# Substitutions in a minibinder against a metallo-beta-lactamase domain protein

The target is a metallo-beta-lactamase domain-containing protein from Bacteroidales. Its site combines a strand edge, aromatic patches and loops bearing charged side chains.

Target sequence: MYDSAISQECIMIDPASEDMTQLLTFISCNNLRPKYIILTHEHFDHCLSVNALREIFHDIKLICSRECNEAIGSEKKNCSVFWDNEKAFTISEADIITDTLDNKLDWNNHIINFIPTPGHTRGSISIMIDRFLFTGDALIPGLKTVTKLPGGDKAQAKESENKINGLIRDFNLEICPGH

Starting 77-residue minibinder: GKYSGIFRFNFNPKDDKFDKMKKNIKKIKKEFKKDKDNGDGGEFDKEDIEELIDILEEFKERSKRKGSSMYIVPSKD

The predicted pose of the binder on its target:
Amino acid sequence: MYDSAISQECIMIDPASEDMTQLLTFISCNNLRPKYIILTHEHFDHCLSVNALREIFHDIKLICSRECNEAIGSEKKNCSVFWDNEKAFTISEADIITDTLDNKLDWNNHIINFIPTPGHTRGSISIMIDRFLFTGDALIPGLKTVTKLPGGDKAQAKESENKINGLIRDFNLEICPGH
Amino acid sequence: GKYSGIFRFNFNPKDDKFDKMKKNIKKIKKEFKKDKDNGDGGEFDKEDIEELIDILEEFKERSKRKGSSMYIVPSKD
């Protein structure tokens, strides 16, 4: 009996790996078919693998906020030039901007909510899928939010933190932070 | 199945990466000075770049315990 196609769709959130072989091996060994890349925000350490993934998986779609989409196109705004000038990069426009989806996406039997949580960056969002909340760097338990990088805003970060904590309480969410 | 949960991966920049970042920012600072003299300024001026170096080193201290996280969310439970 042939079990020829036990692949399932997956979403990749903030894909960043310097070792694409290891990442691709994991995807292949687990029979995953990446459908979406979703970015919480634009910084290089959260999007390092986007260009390679789009080249390898031609049907994959990149989703991010409007402000994040503008920033990934700038080596300075995504901070890659400060990480490694010889490896500085930009990412071509996202395929889908979250506000065009009214911040909601039906994916298989899941509802994905995109929640604006600016402050770390202007384009920062948190992503709610089922009982999980992927907060990126908008809230990392035990750490102060960094707001001094370009596009940061301390007051916005505080408002976003309160919003996230409210969502966690109201919907009994498990936080999946960016660090 | 085996893919019924969230998979979490960490990207941990090596410590020498932050030293390299500092050197790269200093190099960019020199280029900004040259561009400014020719009337071609970037998004950041010299003062912004020096401040950014300090902020990135502060960020390094805050991130020491964990690198950035990537998640893979399969469609099946």

All structures and outcomes here are model predictions, and experiments might show otherwise. Each variant is made from, and compared with, the best design so far, called the baseline. Substitutions are always in the binder.

## Y3D/R62Y/K66N

Q: Is Y3D/R62Y/K66N predicted to bind more tightly or more loosely than the baseline?

A: Neither, so the starting design stays. In the binder's second helix, Tyr62 trades arginine's contacts with target Lys144 and Val146 for Ile140, Leu143 and His179. Binder loop residue 66 leaves target His179, position 3 remains unengaged, and the pose shifts. Gains and losses may cancel.

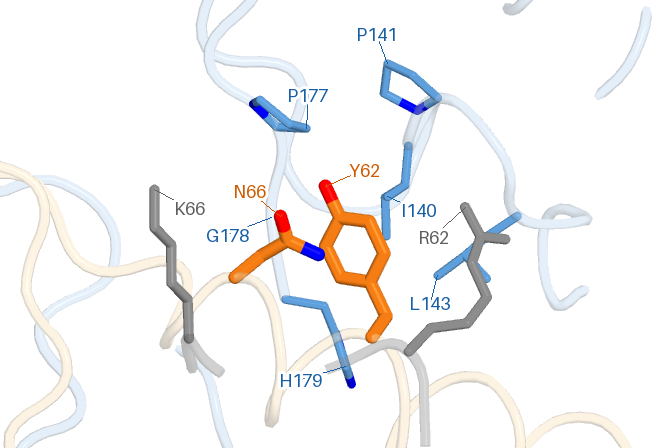
R62Y/K66N near target Ile140, Leu143 and His179, with old side chains gray, new ones orange and target residues blue. Here and below, any dashes link polar atoms that lie close in one sampled model; the description keeps to bonds found in a majority of the models.

## L52M/D77G

Q: Is predicted binding increased, decreased or unchanged by L52M/D77G?

A: Unchanged, and neither is kept. Binder Met52 rests against target Phe82 as leucine did. Glycine at the binder's end removes a negative charge near target Asp130, but binder Lys17 loses its salt bridge to target Glu18.

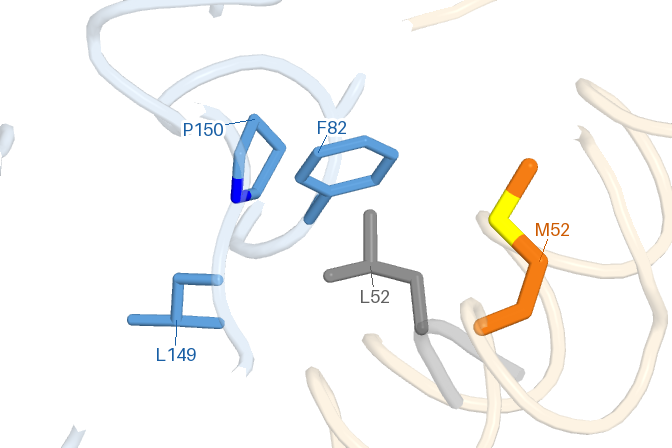
L52M beside target Phe82, Leu149 and Pro150.

## Y3F/K20L

Q: What does Y3F/K20L do to the modelled strength of the complex?

A: Nothing notable, so the baseline stands. On the binder's first strand, Phe3 reaches target His110 and Phe132, where tyrosine had no lasting partner. In its first helix, Leu20 lies against target Asp84, which lysine only grazed. Extra contacts do not guarantee improvement.

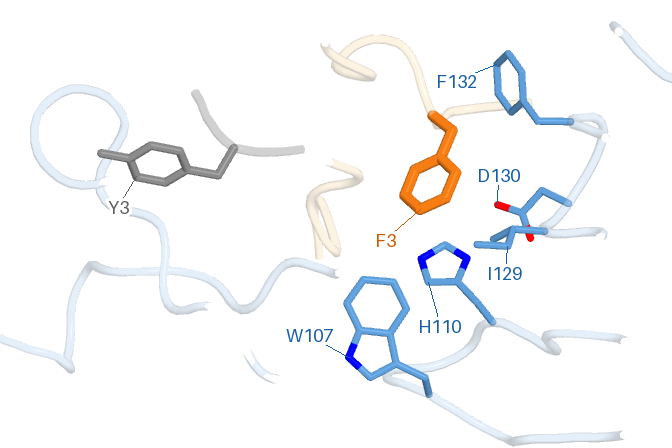
Y3F near target His110 and Phe132.

## I28Y/E51V

Q: Is I28Y/E51V expected to be a tighter or a looser binder than the baseline?

A: Tighter, and it becomes the baseline. In the binder's second helix, Val51 replaces an unengaged glutamate and meets target Phe82 and Pro150, a nonpolar patch that plausibly suits valine. Binder Tyr28 gives up isoleucine's packing against target Val81 and Phe82, while binder Asp48 gains a salt bridge to target Lys76. Neither substitution can be credited alone.

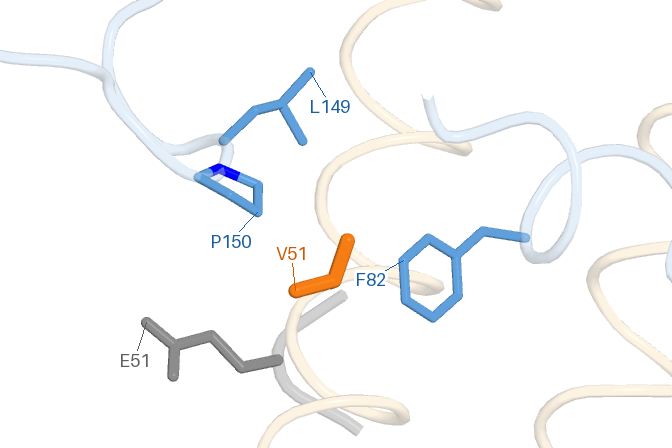
E51V beside target Phe82, Leu149 and Pro150.

## D48V/E61Y

Q: How would you classify the effect of D48V/E61Y on predicted binding?

A: Decreased, so both are dropped. In the binder's second helix, Val48 touches target Pro150 but gives up aspartate's salt bridge to target Lys76 and contact with Phe82. Binder position 61 has no stable partner either way, making the lost charge pair the likelier cause.

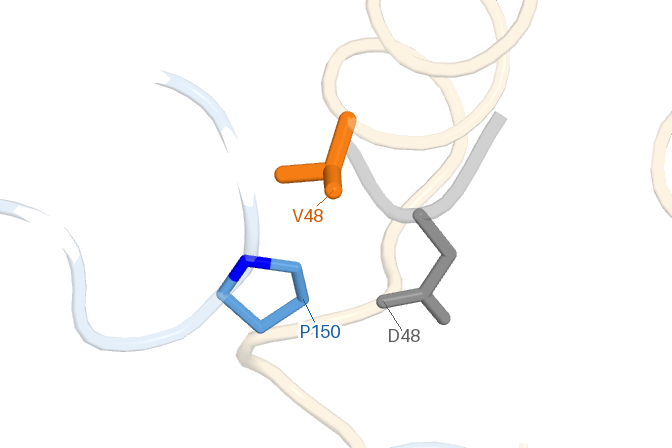
D48V beside target Pro150.

## E43K/P74Q

Q: What does E43K/P74Q do to the computed strength of the complex?

A: It strengthens it, and both carry forward. On the binder's second strand, Gln74 keeps proline's contacts with target Gln8 and Leu32 and adds a hydrogen bond to Gln8. Binder loop residue 43 goes from hydrogen bonding with target Asn85 to resting against it. Glutamine may suit a strand better than proline, though its contribution is not isolated.

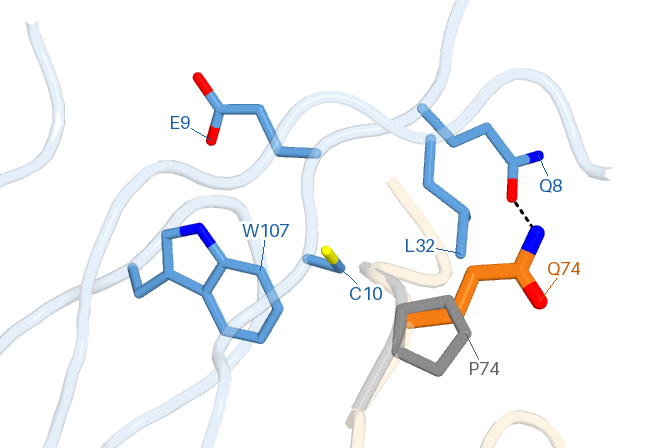
P74Q near target Gln8 and Leu32.

## I55L/Y71M/S75Q

Q: Is I55L/Y71M/S75Q modelled as tighter or looser than the baseline?

A: Looser, so it is set aside. Binder Met71 preserves strand pairing with target Ile13 but loses tyrosine's packing and hydrogen bond with target Pro177, a plausible cost of removing the ring and hydroxyl. Binder Leu55 exchanges target Cys79 for target Phe44, while binder Gln75 retains serine's hydrogen bonds to target Glu9 and Asn108.

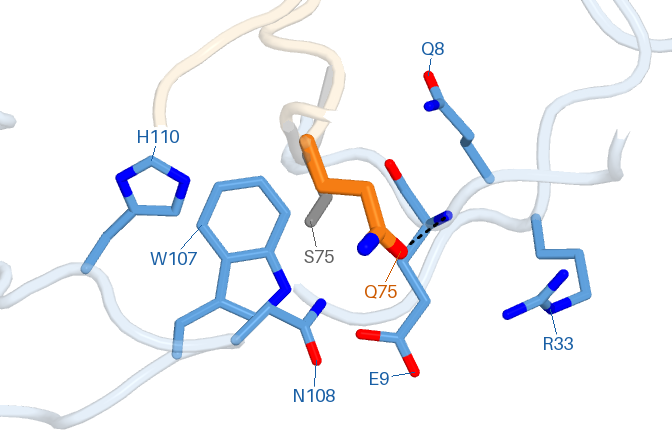
S75Q among target Gln8, Glu9, Trp107 and Asn108.

## R8Q/F11L/D77Y

Q: Does R8Q/F11L/D77Y leave predicted binding increased, decreased or unchanged?

A: Decreased, and the baseline holds. On the binder's first strand, Phe11 spanned target Glu18, Asp45, Leu48 and Trp83, whereas leucine meets only Ala16 and Ser17. That smaller footprint may explain the loss. Binder position 8 also loses glancing contact with target Pro177 and His179, while binder Tyr77 gains a backbone hydrogen bond to target Asn109.

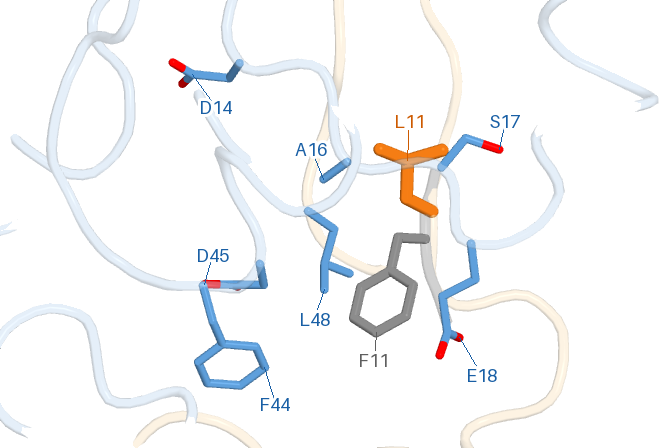
F11L near target Ala16, Ser17, Glu18 and Asp45.

## S4V/I6V/E58L

Q: How does S4V/I6V/E58L affect the predicted strength of the complex?

A: It strengthens it, giving a new baseline. Binder Val4 settles against target His110, Asp130 and Phe132, where serine made no lasting contact, and binder Val6 keeps target Phe132 and Phe134. Binder Leu58 meets target Val146 as glutamate did, but without a charge. Better nonpolar matching on the strand, the helix or both could be responsible.

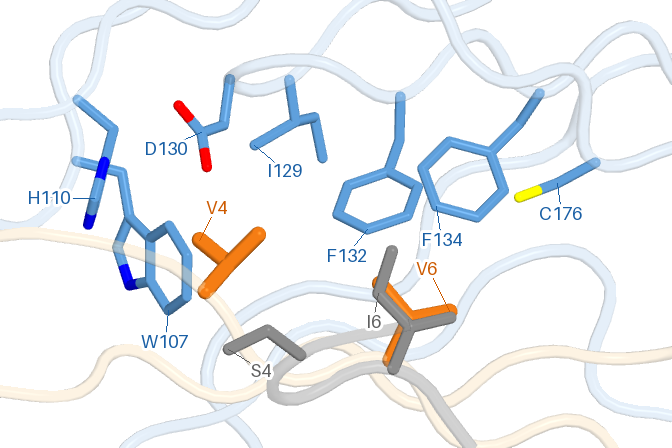
S4V/I6V near target His110, Asp130, Phe132 and Phe134.

## D54Q/R62D

Q: Should D54Q/R62D be a tighter or a looser binder in the predictions?

A: Looser, so neither is kept. Both probably cost charge pairing along the binder's second helix. Gln54 loses the salt bridge to target Lys148. Binder Arg62 pairs with target Asp45 and Asp137 in this baseline, and aspartate instead puts like charges together. Those bridges were absent from the starting design, perhaps explaining why tyrosine was tolerated there.

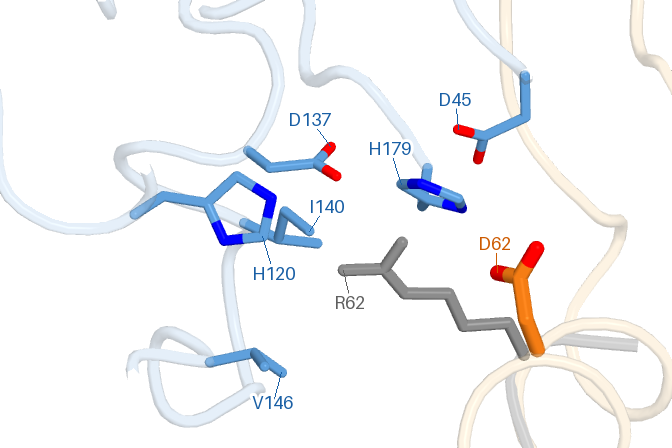
R62D near target Asp45, Asp137 and His179.

## V6I/R8A

Q: Is computed binding increased, decreased or unchanged with V6I/R8A?

A: Decreased, and the baseline remains. Binder residue 6 moves from target Phe132 and Phe134 to Phe26, and binder residue 8 from the fringe of target Pro177 and His179 to Ala16. Binder Val4 also loses its packing. The first strand appears to resettle less favorably, though either substitution could drive that.

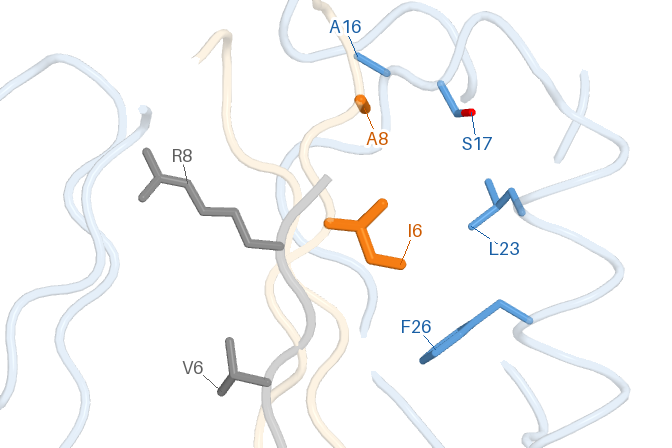
V6I/R8A near target Ala16 and Phe26.

## F44Q/L52I/F59L

Q: What does F44Q/L52I/F59L do to the expected strength of the complex?

A: It weakens it greatly and is discarded. Binder loop residue 44 loses target Val81 and Phe82, and binder Ile52 no longer reaches Phe82. In the binder's second helix, Leu59 loses phenylalanine's contacts with target Phe44, Asp45 and Trp83. Stripping so much packing from one aromatic region probably accounts for the large drop.

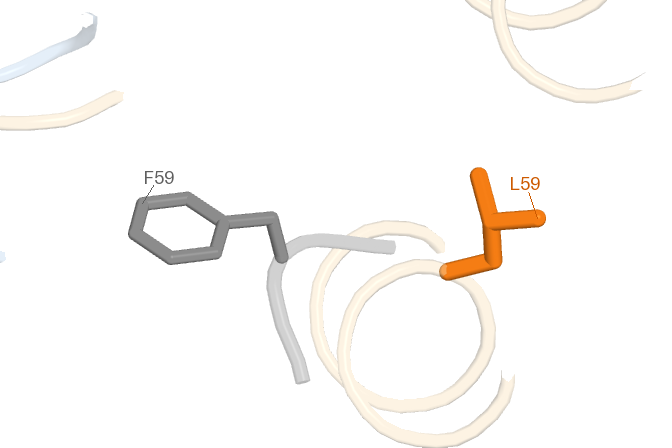
F59L, with no target residue near enough to be drawn.

## F11N/F44Y/D54E

Q: Relative to the baseline, is F11N/F44Y/D54E predicted to be tighter or looser?

A: Far looser, so it goes no further. Binder Tyr44 keeps its packing and adds hydrogen bonds to target Val81 and Asn85. However, binder Asn11 trades packing against target Glu18 for a hydrogen bond to the Ala16 backbone, and the longer binder Glu54 loses the salt bridge to target Lys148. Contacts with target Trp83 also thin out. These losses apparently outweigh the new bonds.

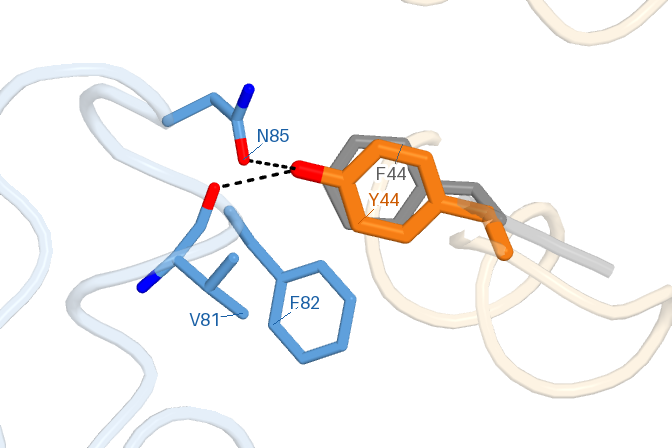
F44Y beside target Val81, Phe82 and Asn85.

## L52I/S68D

Q: How should the effect of L52I/S68D on modelled binding be classified?

A: Decreased, leaving the baseline in place. On the binder's second strand, Ser68 hydrogen bonded to target Asp45. Aspartate likely repels that residue, despite gaining a hydrogen bond to target His179. Binder Ile52 still touches target Phe82 here, although its different branching may contribute.

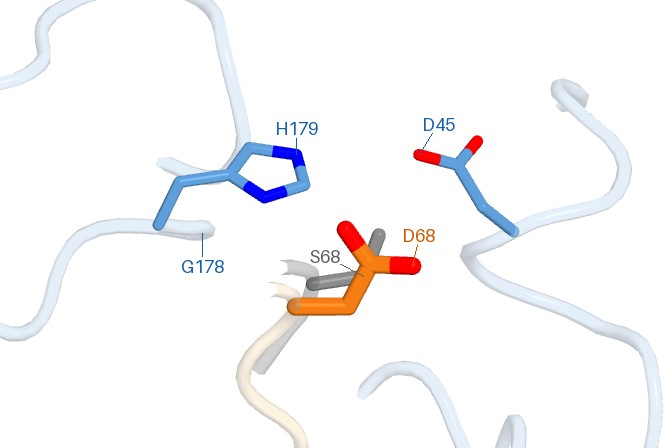
S68D beside target Asp45, Gly178 and His179.

## F11M/R65Q

Q: What happens to the predicted strength of the complex with F11M/R65Q?

A: It weakens, and both are dropped. Binder Met11 contacts target Ser17 instead of Glu18, and binder loop residue Gln65 only brushes target Leu143, against which arginine rested. Every variant replacing binder Phe11 fares worse, suggesting a preference for the ring, but each carries other substitutions.

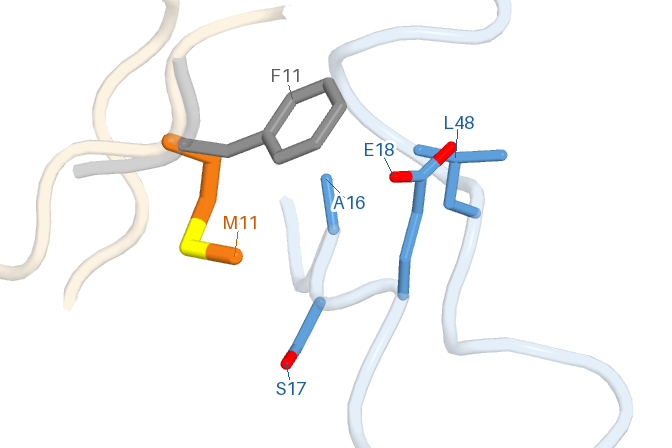
F11M near target Ser17 and Glu18.

## K17A/L58E/V73M

Q: Is K17A/L58E/V73M computed to bind more tightly or more loosely?

A: Far more loosely, so it is not adopted. In the binder's first helix, Ala17 cannot make lysine's salt bridge to target Asp84, and the hydrogen bond to the target Trp83 backbone disappears. Binder Glu58 returns a charge beside target Val146, and binder Met73 keeps its strand pairing but loses target Trp107. Each may contribute.

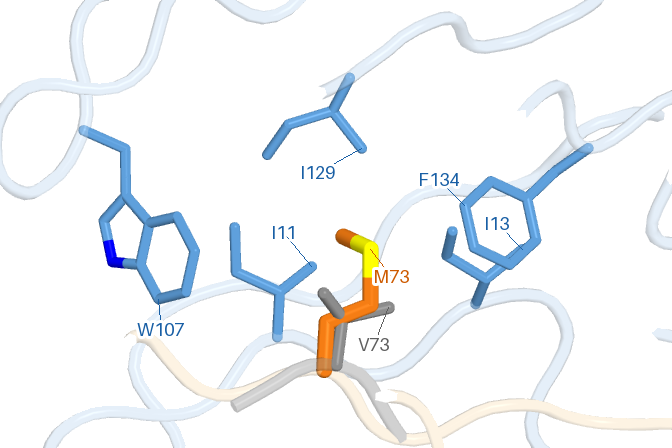
V73M among target Ile11, Trp107, Ile129 and Phe134.

## S4V/I6V/I28Y/E43K/E51V/E58L/P74Q

The best design combines I28Y/E51V, E43K/P74Q and S4V/I6V/E58L. It ranks far above the start in the predictions, and its interface is modelled with confidence.

Final sequence: GKYVGVFRFNFNPKDDKFDKMKKNIKKYKKEFKKDKDNGDGGKFDKEDIEVLIDILELFKERSKRKGSSMYIVQSKD

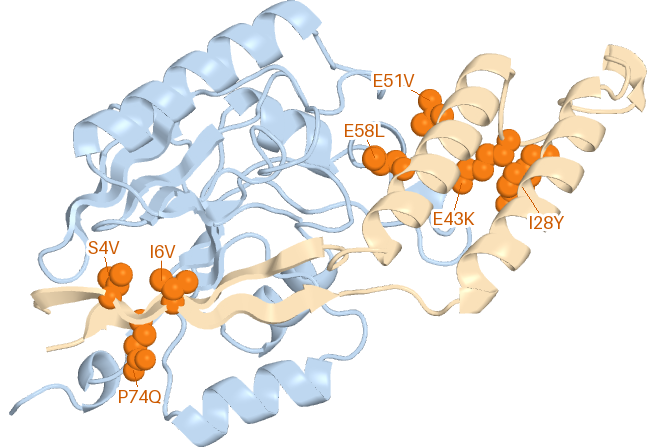
The final complex, with the target pale blue, the binder pale orange and side chains that differ from the start as orange spheres.

## What this target wants from a binder

The predictions favor a binder strand paired with the target's backbone, with Ser69, Tyr71 and Val73 facing target Gly178, Ile13 and Ile11, and binder Gln74 bonding to target Gln8. They also favor nonpolar cover: binder Phe44, Val51, Leu52, Ile55 and Phe59 around target Phe82 and Trp83, binder valines 4 and 6 on target Phe132, and binder Leu58 on target Val146.

Around that packing, the preferred charges are complementary. Binder Lys17 pairs with target Asp84, binder Asp48 with target Lys76, binder Asp54 with target Lys148, and binder Arg62 with target Asp45 and Asp137.

The predictions disfavor breaking those pairs, placing acids at binder positions 62 or 68 beside target Asp45, and removing the binder's rings at 11, 44, 59 or 71. Because the substitutions come in groups, each preference for a single position remains an inference.